# Side-chain changes in a minibinder against a DUF5348 protein

The target is a DUF5348 domain-containing protein from Paenibacillus.

Target sequence: MKEQIEKELNALLPRIQQVVSMIKESEENWTADYDQNDPDDQYVRHMFYQTADLLDDAGRLLKKVFKDPIIVGRLSKGDNGRYSLGGIEFTSGAGIEFLNDQCEFPRWVASRFEHNGDDYYIVNYPELTLDGLYARVK

Starting minibinder: SRRRERRRLRREYKRRARDIRDNVYDIAQEAGSLGPAVLEKRLALFARQQEELAALQEELAAQ

Predicted starting complex, target first:
Amino acid sequence: MKEQIEKELNALLPRIQQVVSMIKESEENWTADYDQNDPDDQYVRHMFYQTADLLDDAGRLLKKVFKDPIIVGRLSKGDNGRYSLGGIEFTSGAGIEFLNDQCEFPRWVASRFEHNGDDYYIVNYPELTLDGLYARVK
Amino acid sequence: SRRRERRRLRREYKRRARDIRDNVYDIAQEAGSLGPAVLEKRLALFARQQEELAALQEELAAQ
Repeated sequence: MKEQIEKELNALLPRIQQVVSMIKESEENWTADYDQNDPDDQYVRHMFYQTADLLDDAGRLLKKVFKDPIIVGRLSKGDNGRYSLGGIEFTSGAGIEFLNDQCEFPRWVASRFEHNGDDYYIVNYPELTLDGLYARVK
Repeated sequence: SRRRERRRLRREYKRRARDIRDNVYDIAQEAGSLGPAVLEKRLALFARQQEELAALQEELAAQ
């Protein structure tokens, strides 16, 4: 069932991207498509825009799922206080996935680096020790 | 420019909103397995994220 779901979602992704682009383009000149004084038109306009935001977020998740990792290994803290993996050095906002094994079922978690003025951390996981953390770049 | 700054603030707002959504989901999946000290840190982070998002909304509204 997993492989069938992957196949269906991979096929759906281009349609998601196309619809998101179409709705965003329509918003650039929305008075051509929607009557500003018609509350039903404004309702549809509002609902389509919200739908585009949700579909865009879904597309981001799917792109991450279908992208192959480039590097997998353990983070290393450099002399300059930045963390690196396989020759790639990270700064604030850089995407990273890590293996979260704190729970009953381990899973890869997609997140990013940020800096708090003292050290780098992974967003939503303030308890993690980053030096030696098993991670991957996609 | 004021328009460029507004776009930056909107992007940051969306990013932080996604972080909050992800934190809620992660806590819901993990709470039964985490020790109390870690769970307390996660819940405290959630509270701070909400405060920061509210502050950013006020900054956007002051445009």

All structures and binding changes described here are computed predictions, not laboratory measurements.

## L to I at position 34

Q: Each variant is built on and compared with the template, the best design so far, initially the starting minibinder. What does L to I at position 34, in the binder's loop, do?

A: Predicted affinity holds steady, so the template stays. Leucine rests against target Q102, whereas isoleucine only grazes it, suggesting that close packing here matters little.

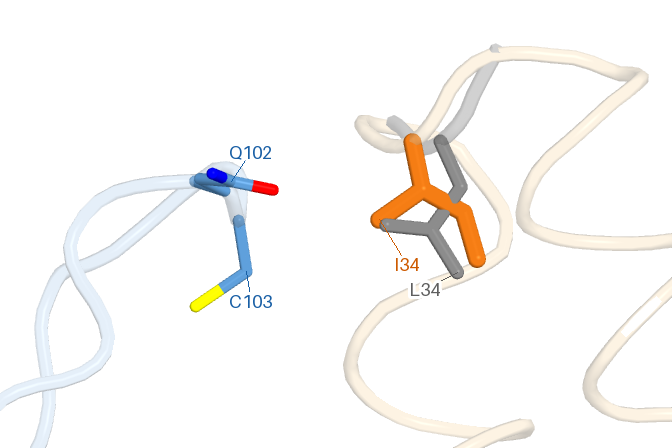
L to I at position 34 near target Q102 and C103, with the old side chain gray, the new one orange and target residues blue. Only one of the repeated predictions is pictured each time, with dashes for its possible hydrogen bonds; only those that persist from model to model count as bonds in the text.

## D to Y at position 19, S to M at position 33

Q: How do these two enlargements in the binder's first helix fare?

A: The predicted effect is strongly negative, and neither is kept. Binder D19 forms a salt bridge with target R112, touches V123 and shares a backbone hydrogen bond with N124. Binder S33 meets target C103 and E104. The variant cannot be placed reliably, and either change could be responsible.

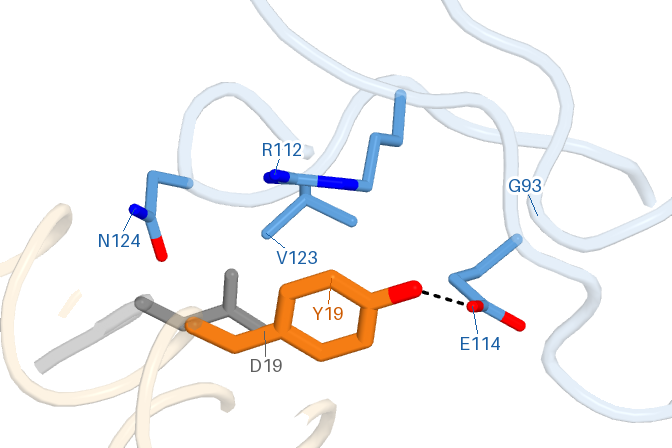
D to Y at position 19, with target R112, V123 and N124.

## R to F at position 42

Q: What happens when a ring replaces this arginine in the binder's second helix?

A: Predicted affinity falls sharply, so R42 stays. The arginine hydrogen-bonds to the backbone of target N124, lies against Y125 and pairs with E127. Phenylalanine can supply neither polar interaction, which may explain why no dependable binding arrangement emerges.

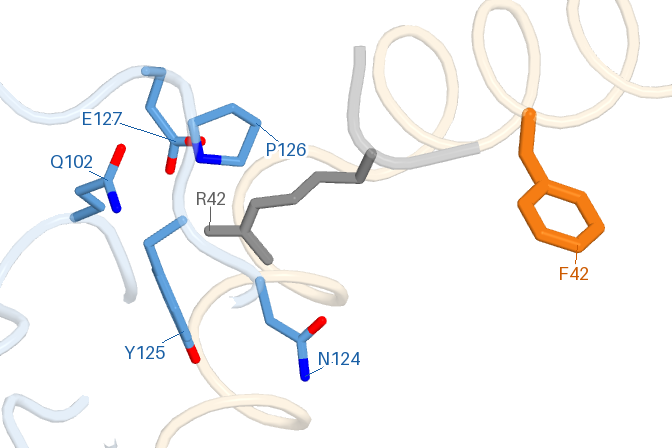
R to F at position 42, overlaid on the template's pose near target N124, Y125 and E127.

## R to I at position 42

Q: How does branched, aliphatic isoleucine do at the same position?

A: It is predicted to impair binding severely and is discarded. Its contacts are uncertain, but the results with two different nonpolar shapes suggest that hydrophobic bulk cannot replace arginine's reach, charge and hydrogen bonding.

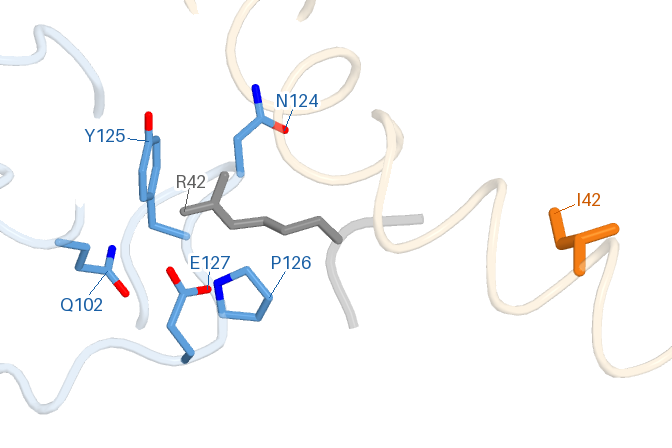
R to I at position 42, overlaid on the template's pose near target N124, Y125 and E127.

## R to E at position 15

Q: What follows from reversing this charge in the first helix?

A: The predicted effect is neutral, and the template stands. Binder R15 pairs with target E114 but lies against the similarly charged R112. Glutamate pairs with R112 instead, while binder R16 now sits near that target arginine. One mix of attraction and repulsion seems to replace another.

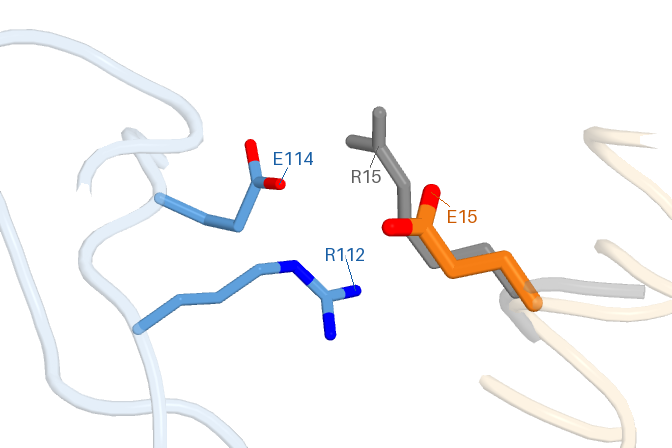
R to E at position 15, with target R112 and E114.

## V to F at position 38, Q to E at position 49

Q: What do a new ring and a new acid do in the second helix?

A: Together they are expected to hurt, and both are dropped. In the template, binder V38 touches target E127, and binder Q49 hydrogen-bonds to target N124. The variant's placement is uncertain, so contacts cannot show whether bulk or charge is the problem.

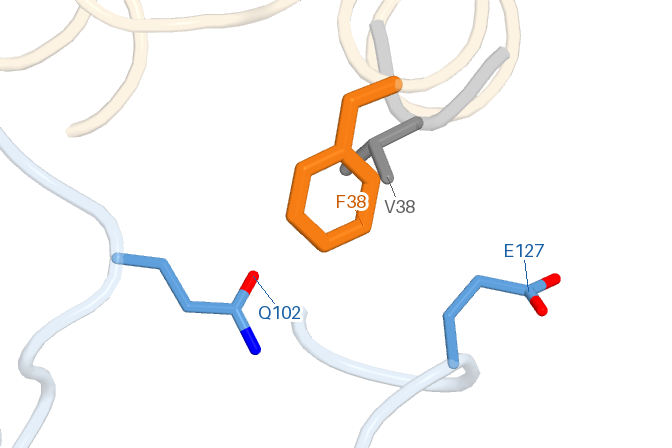
V to F at position 38, with target Q102 and E127.

## N to Q at position 23

Q: Does lengthening this first-helix amide by one carbon matter?

A: Predicted binding is essentially unchanged, so N23 remains. Both side chains rest against target N124, and the extra reach finds no new partner.

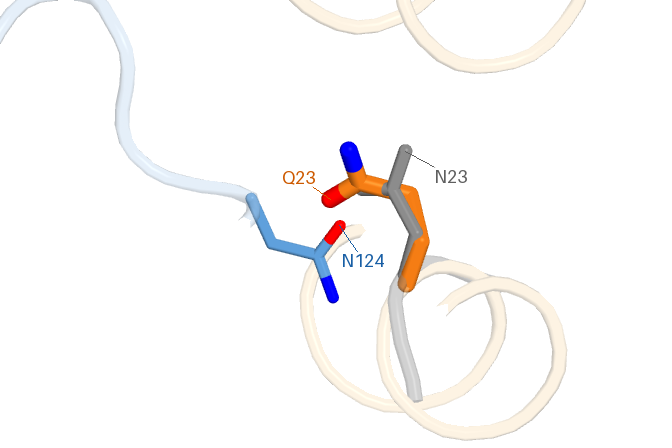
N to Q at position 23, beside target N124.

## D to A at position 19, L to R at position 34

Q: What comes of trimming a first-helix acid while adding positive charge to the loop?

A: The variant is far inferior by the score and is set aside, with no reliable model of its contacts. Alanine cannot maintain the salt bridge to target R112, a plausible cost, but replacing the leucine beside target Q102 may also contribute.

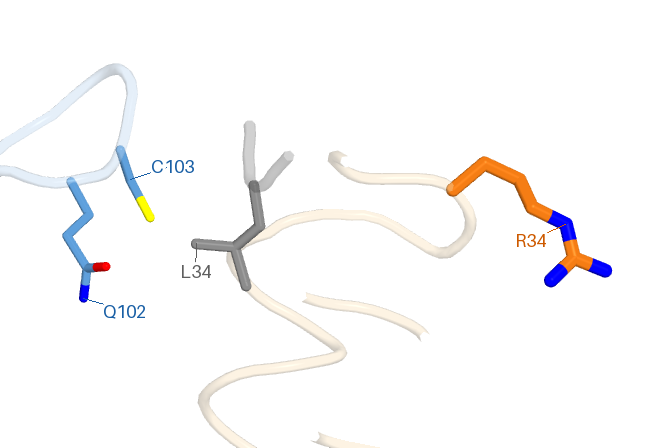
L to R at position 34, overlaid on the template's pose near target Q102 and C103.

## V to N at position 38, Q to F at position 49

Q: What if the second helix becomes polar at 38 and aromatic at 49?

A: Predicted affinity falls steeply, and the template stays. Phenylalanine cannot reproduce glutamine's hydrogen bond to target N124, and asparagine may fit against target E127 less well than valine. Without a trustworthy structure or separate variants, both explanations remain tentative.

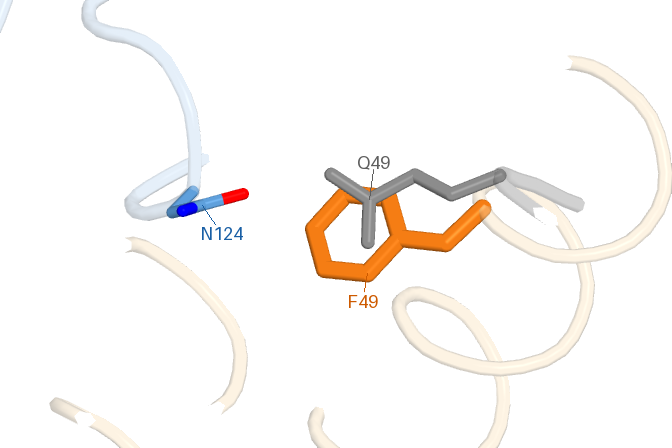
Q to F at position 49, overlaid on the template's pose beside target N124.

## S to H at position 33

Q: How does histidine fare at the end of the first helix?

A: It is expected to make little difference and is not adopted. Serine touches target C103 and hydrogen-bonds to the backbone of E104. Histidine leans on both, so added packing may offset the lost bond.

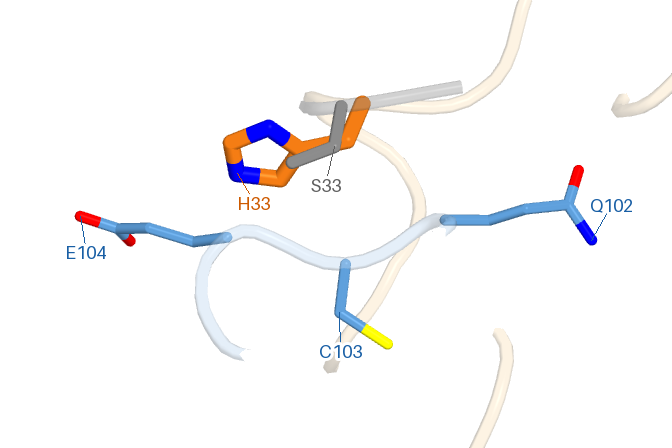
S to H at position 33, with target Q102, C103 and E104.

## D to F at position 19

Q: What does phenylalanine do here, with no accompanying change?

A: The predicted effect is strongly negative, so it is rejected. No convincing complex emerges, but this time the loss traces to position 19 alone. The ring removes a polar partner for target R112 and may crowd target V123 and N124.

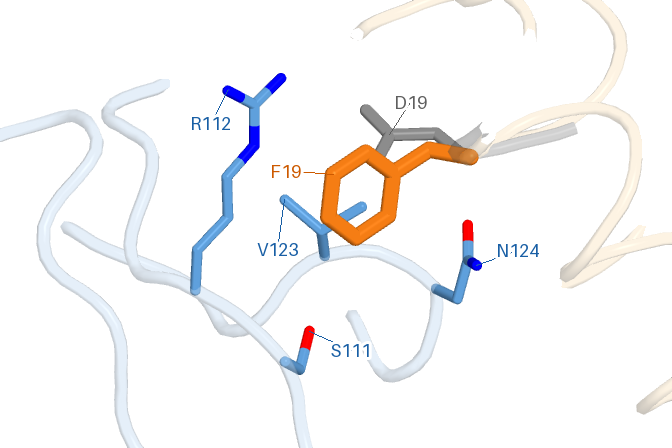
D to F at position 19, with target R112, V123 and N124.

## K to R at position 14

Q: Does it matter which basic residue occupies this first-helix site?

A: The two are about level by the score, and K14 stays. Both form a salt bridge with D53 on a target helix. Arginine also approaches the positively charged target K24, with no evident net cost.

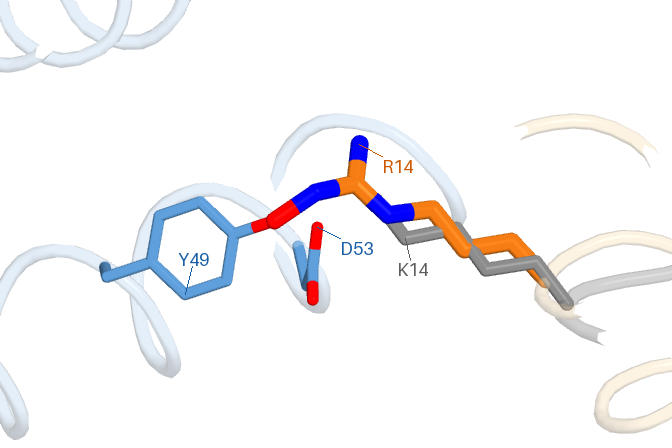
K to R at position 14, with target Y49 and D53.

## R to T at position 15, D to S at position 19

Q: What happens when small hydroxyl side chains replace two charges in the first helix?

A: Predicted affinity rises, and this variant becomes the template. Binder T15 scarcely reaches target R112, shedding both arginine's repulsion there and its salt bridge to E114. Binder S19 hydrogen-bonds to target R112 and retains the backbone bond with N124. Elsewhere, binder N23 gains a hydrogen bond to target N124, and binder L45 reaches target Y121. Smaller side chains may let the helices settle better, though this variant cannot separate the two changes.

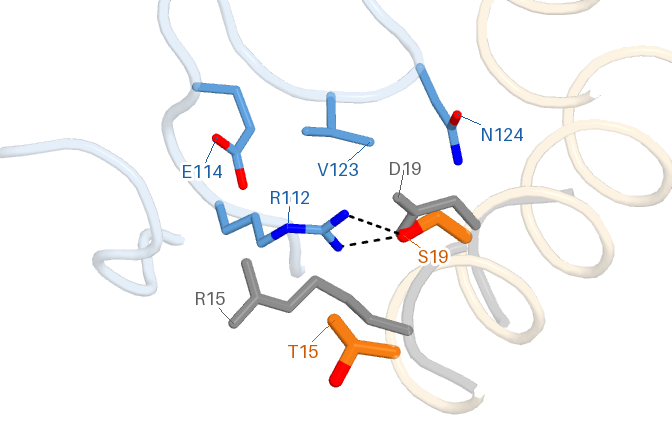
R to T at position 15 and D to S at position 19, with target R112, E114, V123 and N124.

## D to H at position 26

Q: What does exchanging this first-helix acid for histidine do?

A: The change is predicted to improve binding and joins the template. Aspartate forms a salt bridge with target R107 and a hydrogen bond with Y125. Histidine hydrogen-bonds to both and also lies against Y125, so ring packing may outweigh the lost charge pair. Binder L34 regains contact with target Q102, while binder L45 loses target Y121.

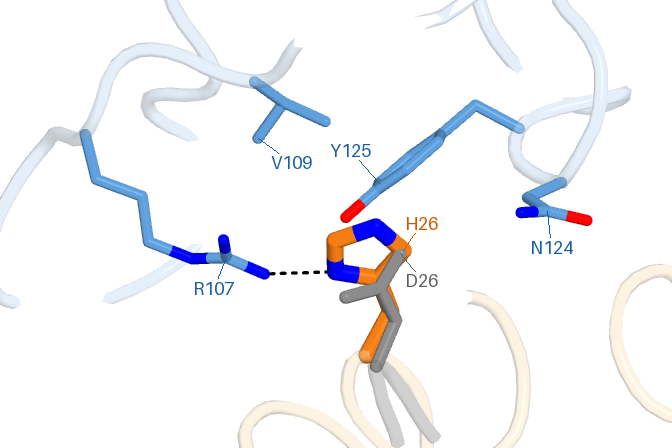
D to H at position 26, with target R107, V109 and Y125.

## R to N at position 18, R to A at position 42

Q: How does the binder respond to replacing an arginine in each helix?

A: The pair is expected to hurt badly and is not carried forward. Binder R18 pairs with target D57, although it sits against the positive R60. Alanine at 42 cannot make arginine's polar links to target N124 and E127. The new pose is uncertain. Earlier variants make position 42 a likely cause, without clearing position 18.

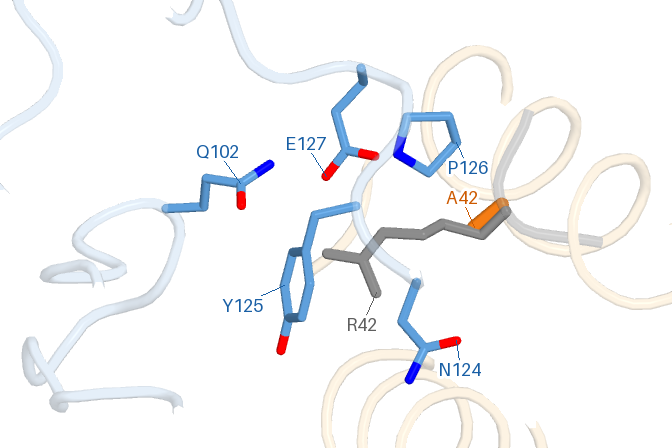
R to A at position 42, overlaid on the template's pose near target N124, Y125 and E127.

## T to R at position 15

Q: What happens if the original arginine returns, with binder S19 and H26 in place?

A: Predicted affinity hardly moves, so T15 stays. Arginine recovers both its salt bridge to target E114 and its like-charge contact with R112. This indifference suggests that serine at 19 supplies most of the earlier paired gain.

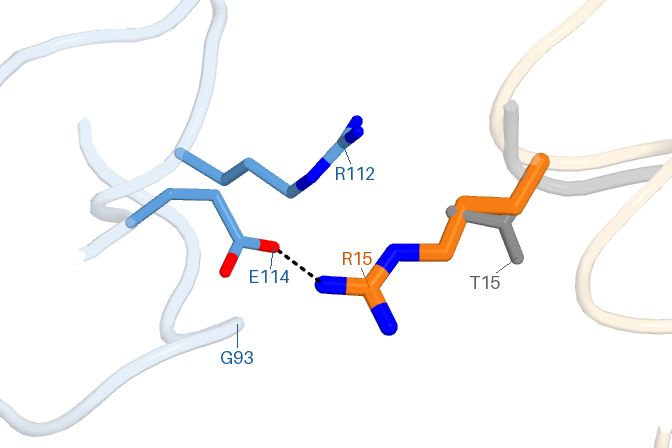
T to R at position 15, with target R112 and E114.

## L to K at position 45

Q: What does lysine do in place of this second-helix leucine?

A: It is predicted to impair binding greatly, leaving the template as it is. Leucine nestles against target N124 and P126. Lysine's contacts cannot be assigned with confidence, but partly burying a charge at this packing site is probably costly.

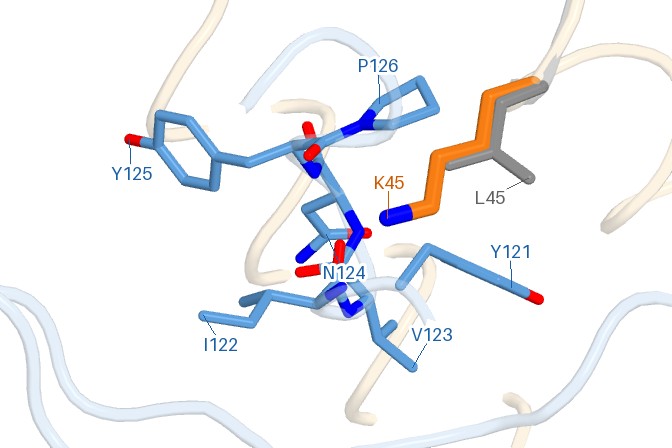
L to K at position 45, overlaid on the template's pose near target Y121, N124 and P126.

## L to F at position 45

Q: What does phenylalanine do in place of the same leucine?

A: The predicted effect is positive, and the change is kept. The ring preserves contact with target N124 and P126 and extends to Y121 and V123. Its broader nonpolar face appears to cover this patch better, even though binder K41 no longer touches target E127.

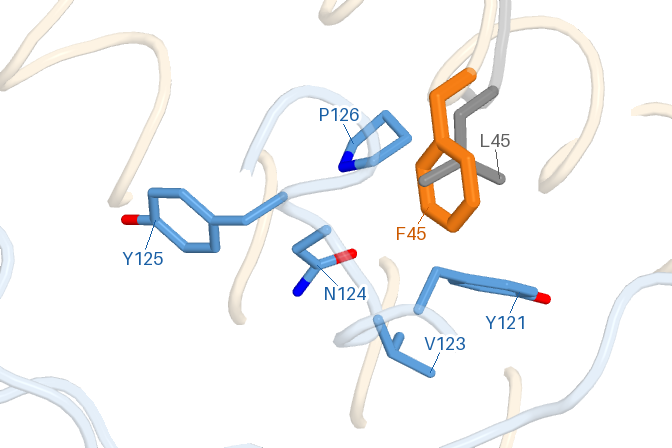
L to F at position 45, with target Y121, V123, N124 and P126.

## The design with T15, S19, H26 and F45

The best design combines R to T at position 15, D to S at position 19, D to H at position 26 and L to F at position 45. It is far superior to the start by the score, and its interface is modelled with confidence.

Final sequence: SRRRERRRLRREYKTRARSIRDNVYHIAQEAGSLGPAVLEKRLAFFARQQEELAALQEELAAQ

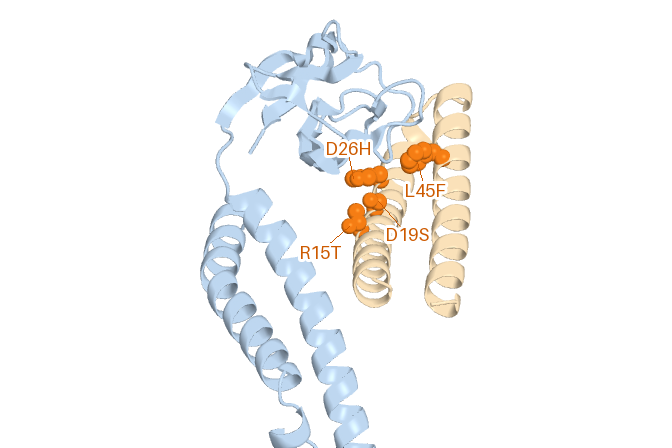
The whole final complex, with the target pale blue, the binder pale orange and side chains that differ from the start as orange spheres.

## What this target wants from a binder

The predictions favor gripping the target's V123 to E127 loop with both helices. On the binder's second helix, they favor arginine at 42, linking the target's N124 backbone and E127, and a broad hydrophobic ring at 45. On the first, they favor a small hydrogen-bonding residue at 19, facing target R112, and histidine at 26, engaging target R107 and Y125.

Binder E30 also bonds to target N100, R107 and Y125, though no variant tests it. Binder amides at 23 and 49 hydrogen-bond to target N124, and basic residues at 14, 18 and 21 pair with target D53 and D57. Binder positions 14, 15, 23, 33 and 34 tolerate the single changes tried.

The predictions argue against a bulky aromatic at 19, a nonpolar replacement at 42 and lysine at 45, and they suggest caution in changing 38 and 49 together.